Student: A tryptophan sits on a strand at this site, beside a group of helices. What protein is this?

Tutor: The target is a bacterial Ppx/GppA phosphatase C-terminal domain-containing protein, possibly just one domain of it. The structures and the changes in binding discussed here are all predictions, with nothing measured.

Student: The target sequence is: MIINSGLAGFTPREVALISLLARFHRKGKPTPLEFQSLLAEDDPLRLIRLTAILRLAEFLERGRNAAIDDVAVIWNNRQLFITLIADEYPAVELWQARRNAVSLVESAFEREVILDSSAVTM

The starting design, an 84-residue minibinder, is: LSLRVVKLFSALAGALREMEKHPDGVAVIKPDDDKNVVTVIVSFRDPDDGRQRVKTYRFRFPPDGDDEDDLLALLLETFRRVFN

This is the structural model for those sequences.
């Protein structure tokens, strides 16, 4: 791990958060690890939420064809609907994100996540 | 890690932060790759008068950003803006 003390614009807390995001952006349960003393009281929850969002974004943008244009998000207290707006149904991106990312988003935001696409007619 | 991932991350972070403020709502994330901007348009019902309100947020990105250190810095800028 690289210690970036003295770099302009970054505090030790910020370096810890970005290091943890880099470690957990694909898999694993995000935890403070050895950086707990550098973090603010609510930072473990922020880390979970940031990791969930980053992991979701990474799997949705993994497609070879760049198939996703806009994204619609609809929410209430219990559910979070995320709809990918695309010309063709992005089955691979949806399958990978549902499999690898959705459960962390559900726990991070305490909602059932429904991930789908508006491109339903083929 | 790519700029496309960072753009989507920033936009989703912005939309989901608005979710904390408004128990029901809608957001649309609209990338504009020609201008290197992602626009997030949030609509919610104002509880005081029952009317739909609209907020618009723009996230600007450098062109052709593929340096990993620059991409990580953009993630941190999103944290500062949205979750700090």
């Amino acid at each position: 791990m690289i210690i970036n003390s003295g770099l302009a614009g970054f505090t030790p807390r910020e370096v810890a958060l970005i290091s943890l995001l880099a470690r957990f952006h694909r898999k694993g349960k995000p935890t403070p690890l050895e950086f707990q003393s550098l973090l603010a009281e609510d930072d473990p929850l922020r880390l979970i939420r940031l990791t969930a969002i980053l992991r979701l974004a990474e799997f949705l943008e993994r497609g070879r064809n760049a198939a996703i244009d806009d994204v619609a998000v609809i929410w209430n207290n219990r559910q979070l609907f995320i709809t990918l707006i695309a010309d063709e149904y992005p089955a691979v991106e949806l399958w990978q994100a549902r499999r690898n990312a959705v459960s962390l988003v559900e726990s991070a935001f305490e909602r059932e996540v429904i991930l789908d696409s508006s491109a339903v007619t083929m | 890690l790519s700029l496309r991932v960072v753009k989507l991350f920033s936009a989703l972070a912005g939309a989901l932060r608005e979710m904390e403020k408004h128990p029901d709502g809608v957001a649309v994330i609209k990338p504009d790759d020609d201008k290197n901007v992602v626009t997030v348009i949030v609509s919610f019902r104002d509880p005081d008068d029952g009317r739909q309100r609209v907020k618009t947020y723009r996230f600007r990105f450098p062109p052709d950003g593929d340096d990993e250190d620059d991409l990580l810095a953009l993630l941190l800028e999103t944290f500062r803006r949205v979750f700090n």

How do they meet?

Tutor: The binder's first helix lies along the target's Ile53, Leu54 and Ala57, and its second covers Phe10, Leu17 and Ile18. Its first strand pairs with the target strand running from Val71 to that tryptophan, Trp75. Each trial makes substitutions in the binder and is compared with the baseline, the best design so far.

Student: What happens with leucine 16 to tyrosine and histidine 22 to tyrosine?

Tutor: The design ranks worse. The binder's Leu16 nestles among the target's Ile53, Leu80 and Phe109, whereas tyrosine keeps Phe109 and trades the others for Arg49. Position 22 retains its backbone hydrogen bond to the target's Trp75, so the lost hydrophobic contacts are the likelier cause.

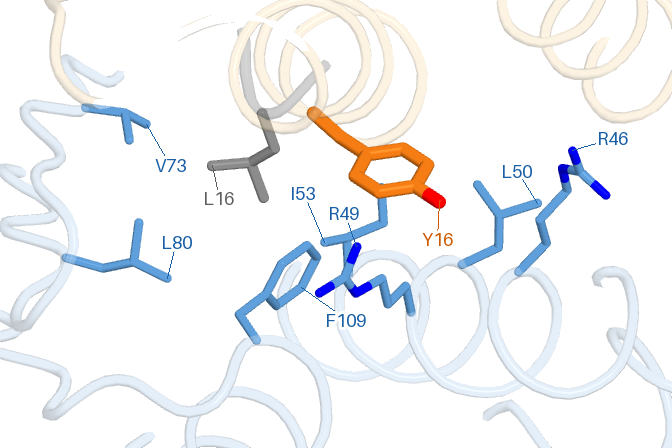
Leucine 16 to tyrosine near the target's Arg49, Ile53 and Phe109, with the old side chain gray, the new one orange and target residues blue. Here and below, any dashes link polar atoms that lie close in one sampled model; some don't hold up in repeat predictions, and the text doesn't count them.

Student: And alanine 13 to valine with alanine 15 to glycine?

Tutor: Predicted affinity decreases. Valine gains contact with the target's Leu50 and Ile53, while position 15 still only grazes Trp75. The contacts don't explain the decline, though glycine's flexibility may loosen the helix.

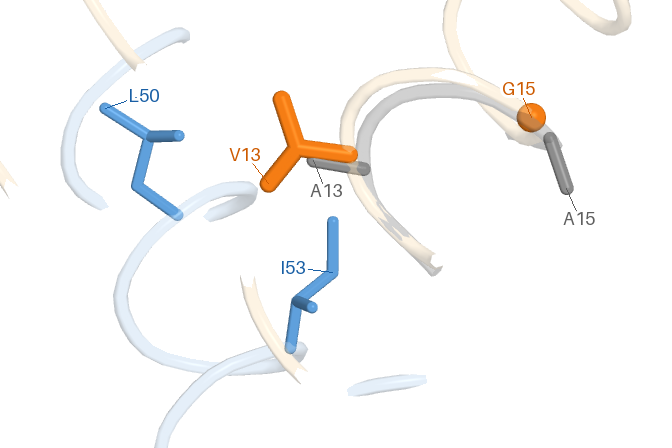
Alanine 13 to valine and alanine 15 to glycine, with the target's Leu50 and Ile53.

Student: How about phenylalanine 9 to leucine, alanine 27 to leucine and arginine 80 to tryptophan?

Tutor: That is expected to be a much weaker binder. The smaller residue at 9 no longer reaches the target's Leu50. Tryptophan gives up arginine's salt bridge with the target's Glu14 and its hydrogen bond to the Gly9 backbone. Either loss could outweigh the new leucine 27 contacts with the target's Val73 and Trp75.

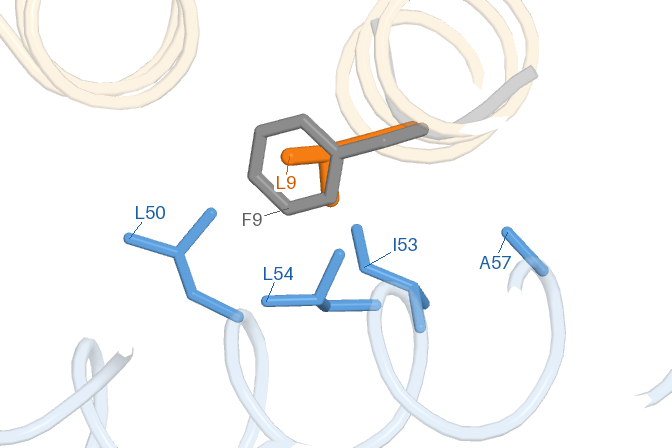
Phenylalanine 9 to leucine, with the target's Leu50, Ile53 and Leu54.

Student: What about alanine 73 to arginine and phenylalanine 83 to tyrosine?

Tutor: This pair is superior by the score and becomes the baseline. Arginine's long side chain rests against the target's Phe10, which alanine hardly reaches. Tyrosine keeps the ring contact with the target's Leu50 and adds Arg46. Both extend the second helix's coverage, and either could be responsible.

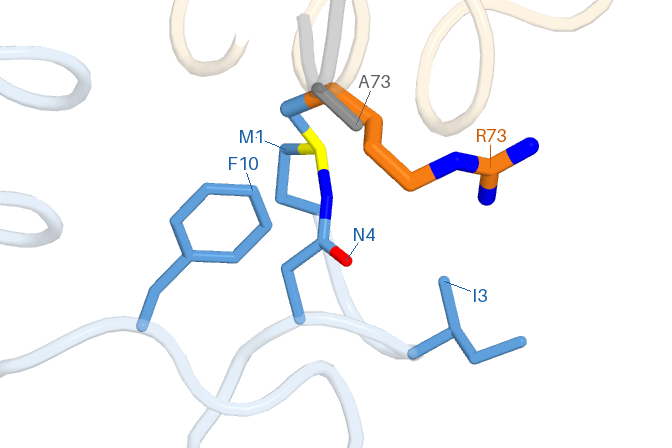
Alanine 73 to arginine, with the target's Phe10 and Asn4.

Student: Suppose we change alanine 15 to arginine and leucine 16 to phenylalanine?

Tutor: Predicted affinity decreases sharply. Arginine forms a salt bridge with the target's Asp70 and a hydrogen bond to the Val71 backbone, and phenylalanine adds Val73 to leucine's contacts. However, the binder's Ile29 loses its backbone pairing with Val71. The added bulk may be prying the strands apart.

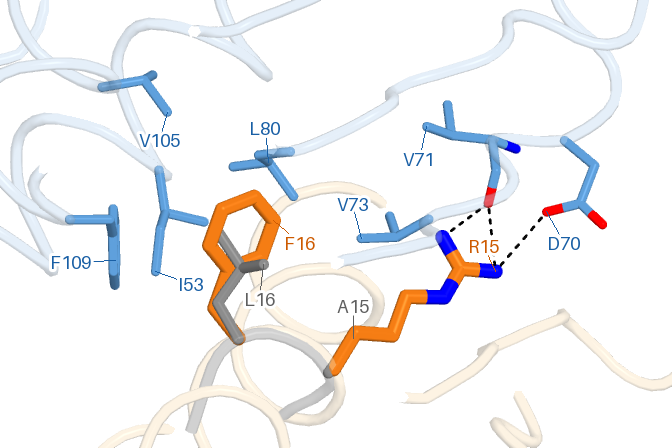
Alanine 15 to arginine and leucine 16 to phenylalanine, with the target's Asp70, Val71, Val73 and Phe109.

Student: Then valine 5 to lysine with phenylalanine 9 to tryptophan?

Tutor: It is inferior by the score. Lysine makes a salt bridge with the target's Glu58 but leaves Ala57 and approaches the like-charged Arg26. Tryptophan adds the target's Leu21 and a hydrogen bond to the Leu50 backbone. Meanwhile the binder's second helix loses contact with the target's Arg13, Ile18 and Leu54, perhaps displaced by the larger ring.

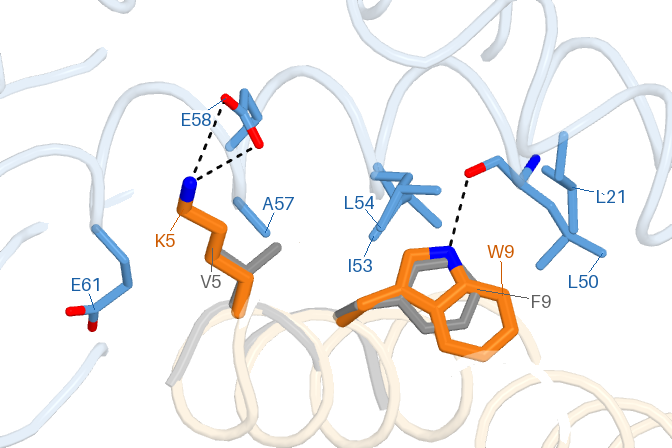
Valine 5 to lysine and phenylalanine 9 to tryptophan, with the target's Leu21, Leu50 and Glu58.

Student: What comes of leucine 1 to tyrosine, aspartate 69 to glutamate and tyrosine 83 to arginine?

Tutor: The design ranks far worse. The new tyrosine meets the target's His25 and Leu54, and glutamate merely brushes Ile2. Arginine 83 has no stable partner, giving up the target's Arg46 and Leu50. A positive charge plausibly fits poorly beside Arg46, though that substitution isn't isolated.

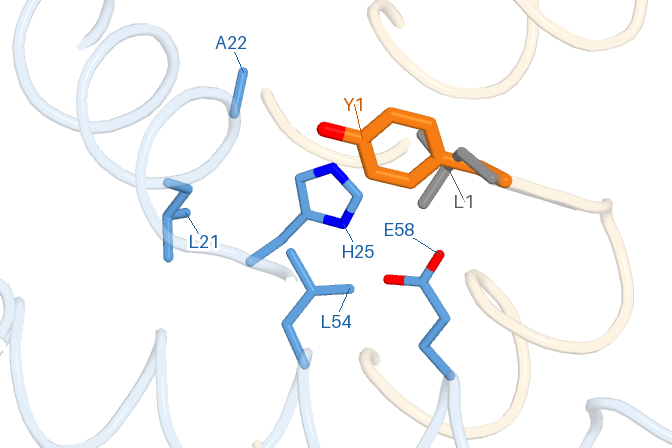
Leucine 1 to tyrosine, with the target's His25 and Leu54.

Student: And valine 5 to threonine, alanine 13 to serine and phenylalanine 44 to tryptophan?

Tutor: This is expected to be a stronger binder, and all three carry forward into the baseline. Threonine, shaped like valine, stays against the target's Ala57 and Glu58 and adds a hydrogen bond to Glu58. Serine makes only glancing contact and tryptophan none that persists. Elsewhere, the binder's Arg4 and Lys7 gain the target's Ile68, and its Val42 gains Trp75. The hydrogen bond is an appealing explanation, but the credit can't be divided.

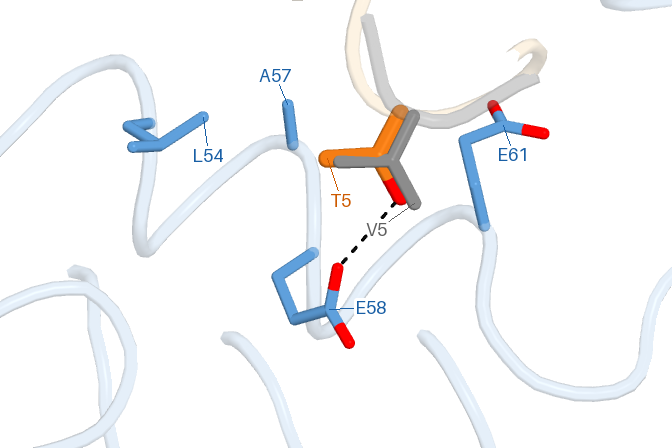
Valine 5 to threonine, with the target's Ala57 and Glu58.

Student: What of phenylalanine 9 to tyrosine, serine 13 to tryptophan and valine 28 to lysine?

Tutor: The result is greatly inferior by the score. Tyrosine keeps the target's Leu50, Ile53 and Leu54, but brings a hydroxyl into oily surroundings. Tryptophan spreads over the target's Arg49, Leu50, Ile53 and Phe109, while position 28 remains peripheral. The binder's Arg4, Lys7 and Pro31 all leave the target's Ile68, suggesting that extra bulk shifts the binder.

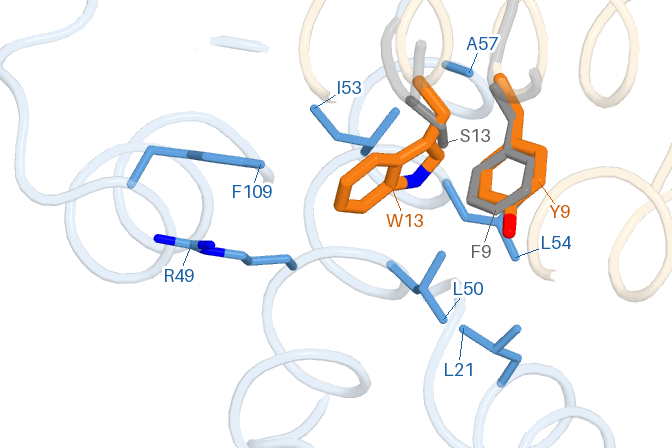
Phenylalanine 9 to tyrosine and serine 13 to tryptophan, with the target's Arg49, Leu50, Ile53 and Phe109.

Student: How do alanine 15 to proline, alanine 27 to leucine and lysine 30 to arginine fare?

Tutor: They rank worse. Proline loses alanine's faint touch on the target's Trp75 and may distort the helix. Leucine adds side-chain contact with the target's Val73, but arginine fails to keep lysine's salt bridge with Asp70, despite having the same charge.

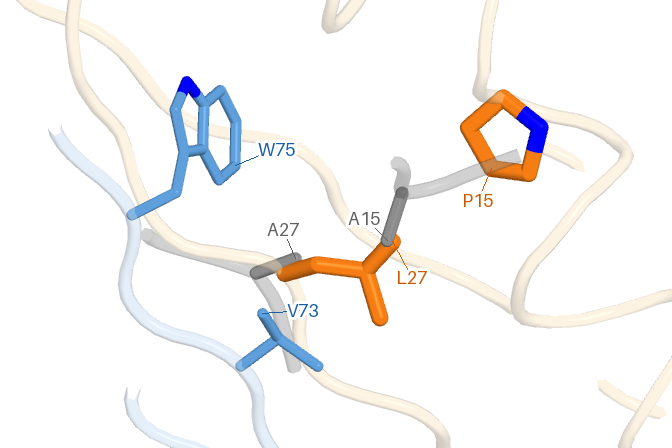
Alanine 15 to proline and alanine 27 to leucine, with the target's Val73 and Trp75.

Student: Now leucine 1 to glutamate, lysine 7 to phenylalanine and phenylalanine 79 to leucine?

Tutor: There is a large decrease in predicted affinity. Neither position 1 nor 7 holds a steady contact, so lysine's touch on the target's Ile68 is gone. Leucine 79 keeps the target's Leu17 and Leu50 but swaps Arg13 for Ile18 and Leu21. The binder's Arg4 also loses its hydrogen bond to the target's Ala66 backbone, so the first helix may be less well anchored.

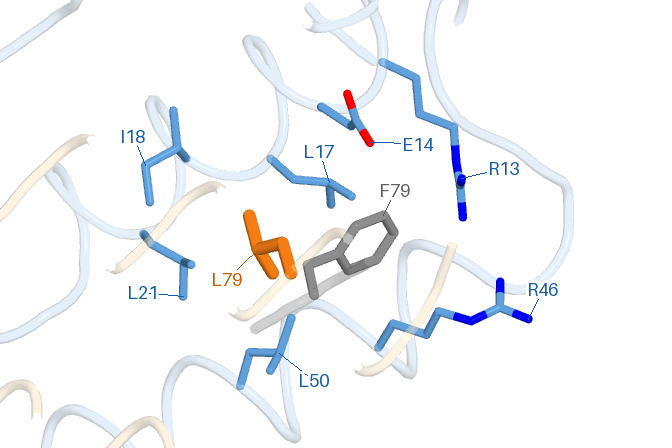
Phenylalanine 79 to leucine, with the target's Arg13, Leu17, Ile18 and Leu21.

Student: What about arginine 4 to glutamine with tyrosine 83 to aspartate?

Tutor: The pair is expected to make a weaker binder. Glutamine still touches the target's Glu61, but loses the salt bridge to it, the Ala66 hydrogen bond and the Arg64 and Ile68 contacts. Aspartate forms salt bridges with the target's Arg13 and Arg46 while abandoning Leu50. Those exposed charge pairs apparently don't cover the losses.

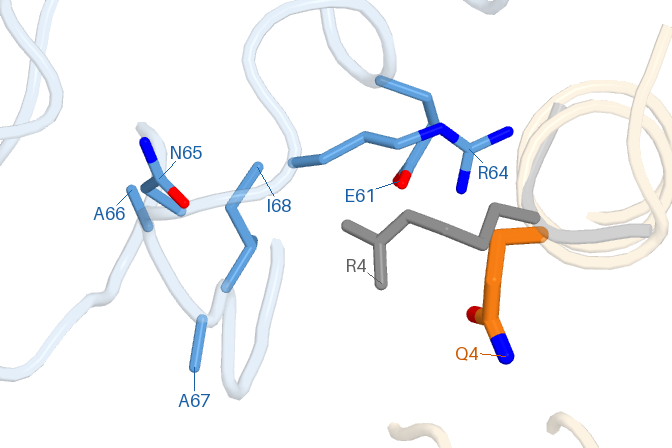
Arginine 4 to glutamine, with the target's Glu61, Arg64, Ala66 and Ile68.

Student: And phenylalanine 9 to glutamine with glutamate 20 to tryptophan?

Tutor: That ranks much worse. Glutamine puts a polar amide against the target's Ile53 and Leu54 and misses Leu50. Tryptophan still lies against the target's Arg49 but cannot make glutamate's salt bridge. Both mismatches probably contribute.

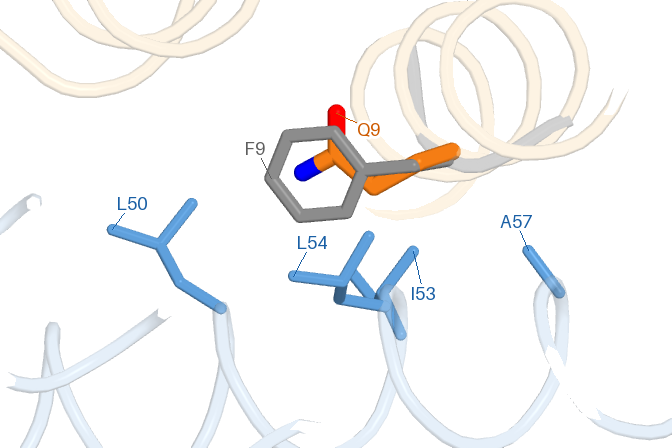
Phenylalanine 9 to glutamine, with the target's Leu50, Ile53 and Leu54.

Student: What does glycine 25 to isoleucine do, together with leucine 75 to valine?

Tutor: Predicted affinity decreases steeply. The binder's Gly25 hydrogen-bonds backbone to backbone with the target's Trp75, and isoleucine loses that pairing, only skimming the strand. On the binder's second helix, the shorter valine keeps the target's Ile18 but not Leu54.

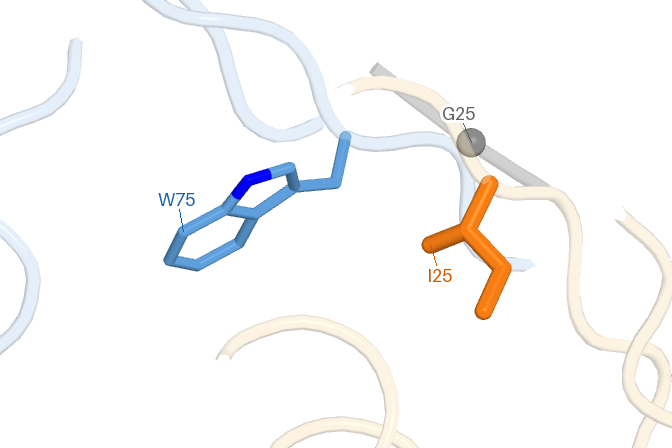
Glycine 25 to isoleucine, with the target's Trp75.

Student: And glycine 25 to aspartate with glutamate 68 to proline?

Tutor: It is far inferior by the score. Aspartate also loses the backbone pairing with the target's Trp75. Position 68 has no steady target contact before or after, although proline could disturb the binder's helix.

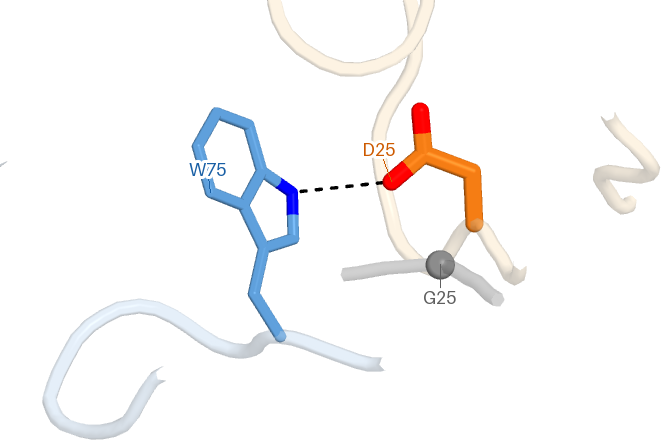
Glycine 25 to aspartate, with the target's Trp75.

Student: How about glycine 25 to phenylalanine with valine 28 to tyrosine?

Tutor: A far weaker binder is expected. The pairing with the target's Trp75 disappears again, and tyrosine loses valine's slight touch on Val71. Branched, charged and aromatic residues at 25 all lose the same pairing, which suggests there is little room for a side chain, though each comes with another substitution.

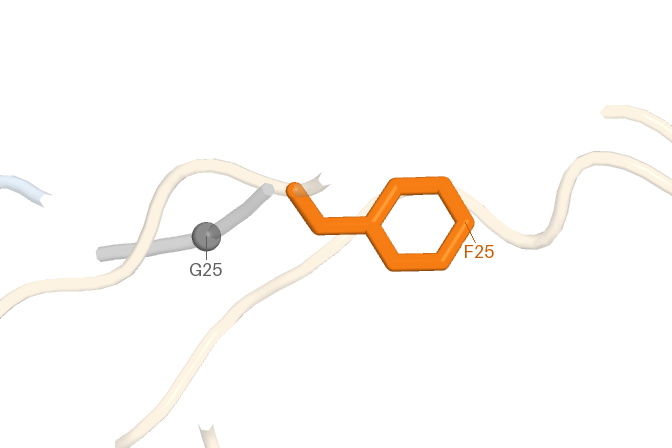
Glycine 25 to phenylalanine, with the old binder laid onto the new pose and no target residue close enough to draw.

Student: Which design is best overall?

Tutor: The one combining valine 5 to threonine, alanine 13 to serine, phenylalanine 44 to tryptophan, alanine 73 to arginine and phenylalanine 83 to tyrosine. It ranks better than the start, and its interface is predicted with confidence. Its sequence is: LSLRTVKLFSALSGALREMEKHPDGVAVIKPDDDKNVVTVIVSWRDPDDGRQRVKTYRFRFPPDGDDEDDLLRLLLETFRRVYN

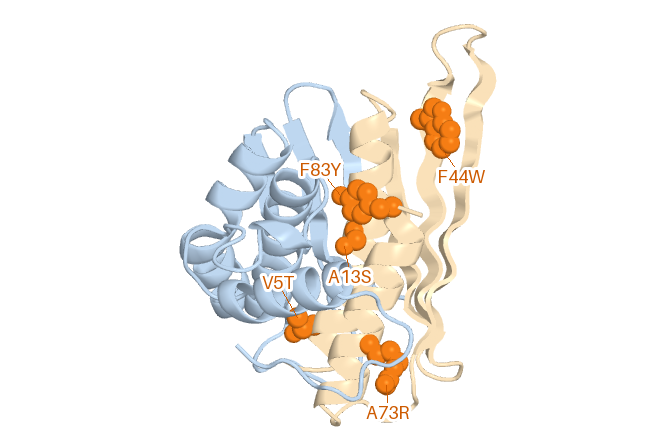
The final complex, with the target pale blue, the binder pale orange and side chains that differ from the start as orange spheres.

Student: So what does this target want from a binder?

Tutor: The predictions favor an unbroken backbone pairing with the target's Val71, Val73 and Trp75, with glycine at binder position 25. They favor a hydrophobic helix face, with the binder's Leu8, Phe9, Leu12, Leu16 and Met19 covering the surface around the target's Ile53. On the second helix, they favor Leu75, Leu76, Phe79 and Tyr83 for nonpolar contact, and the long Arg73 against the target's Phe10.

Around the rim, the favored binder has matched polar partners: Arg4 for the target's Glu61, Thr5 for Glu58, Glu20 for Arg49, Lys30 for Asp70 and Arg80 for Glu14. Since substitutions come in groups, individual preferences are inferences. Still, the predictions argue against replacing the binder's Gly25 or Phe9, adding bulk at 13, 15 or 16, putting charge at 83 or proline in the helices, and gaining new contacts at the cost of the strand pairing.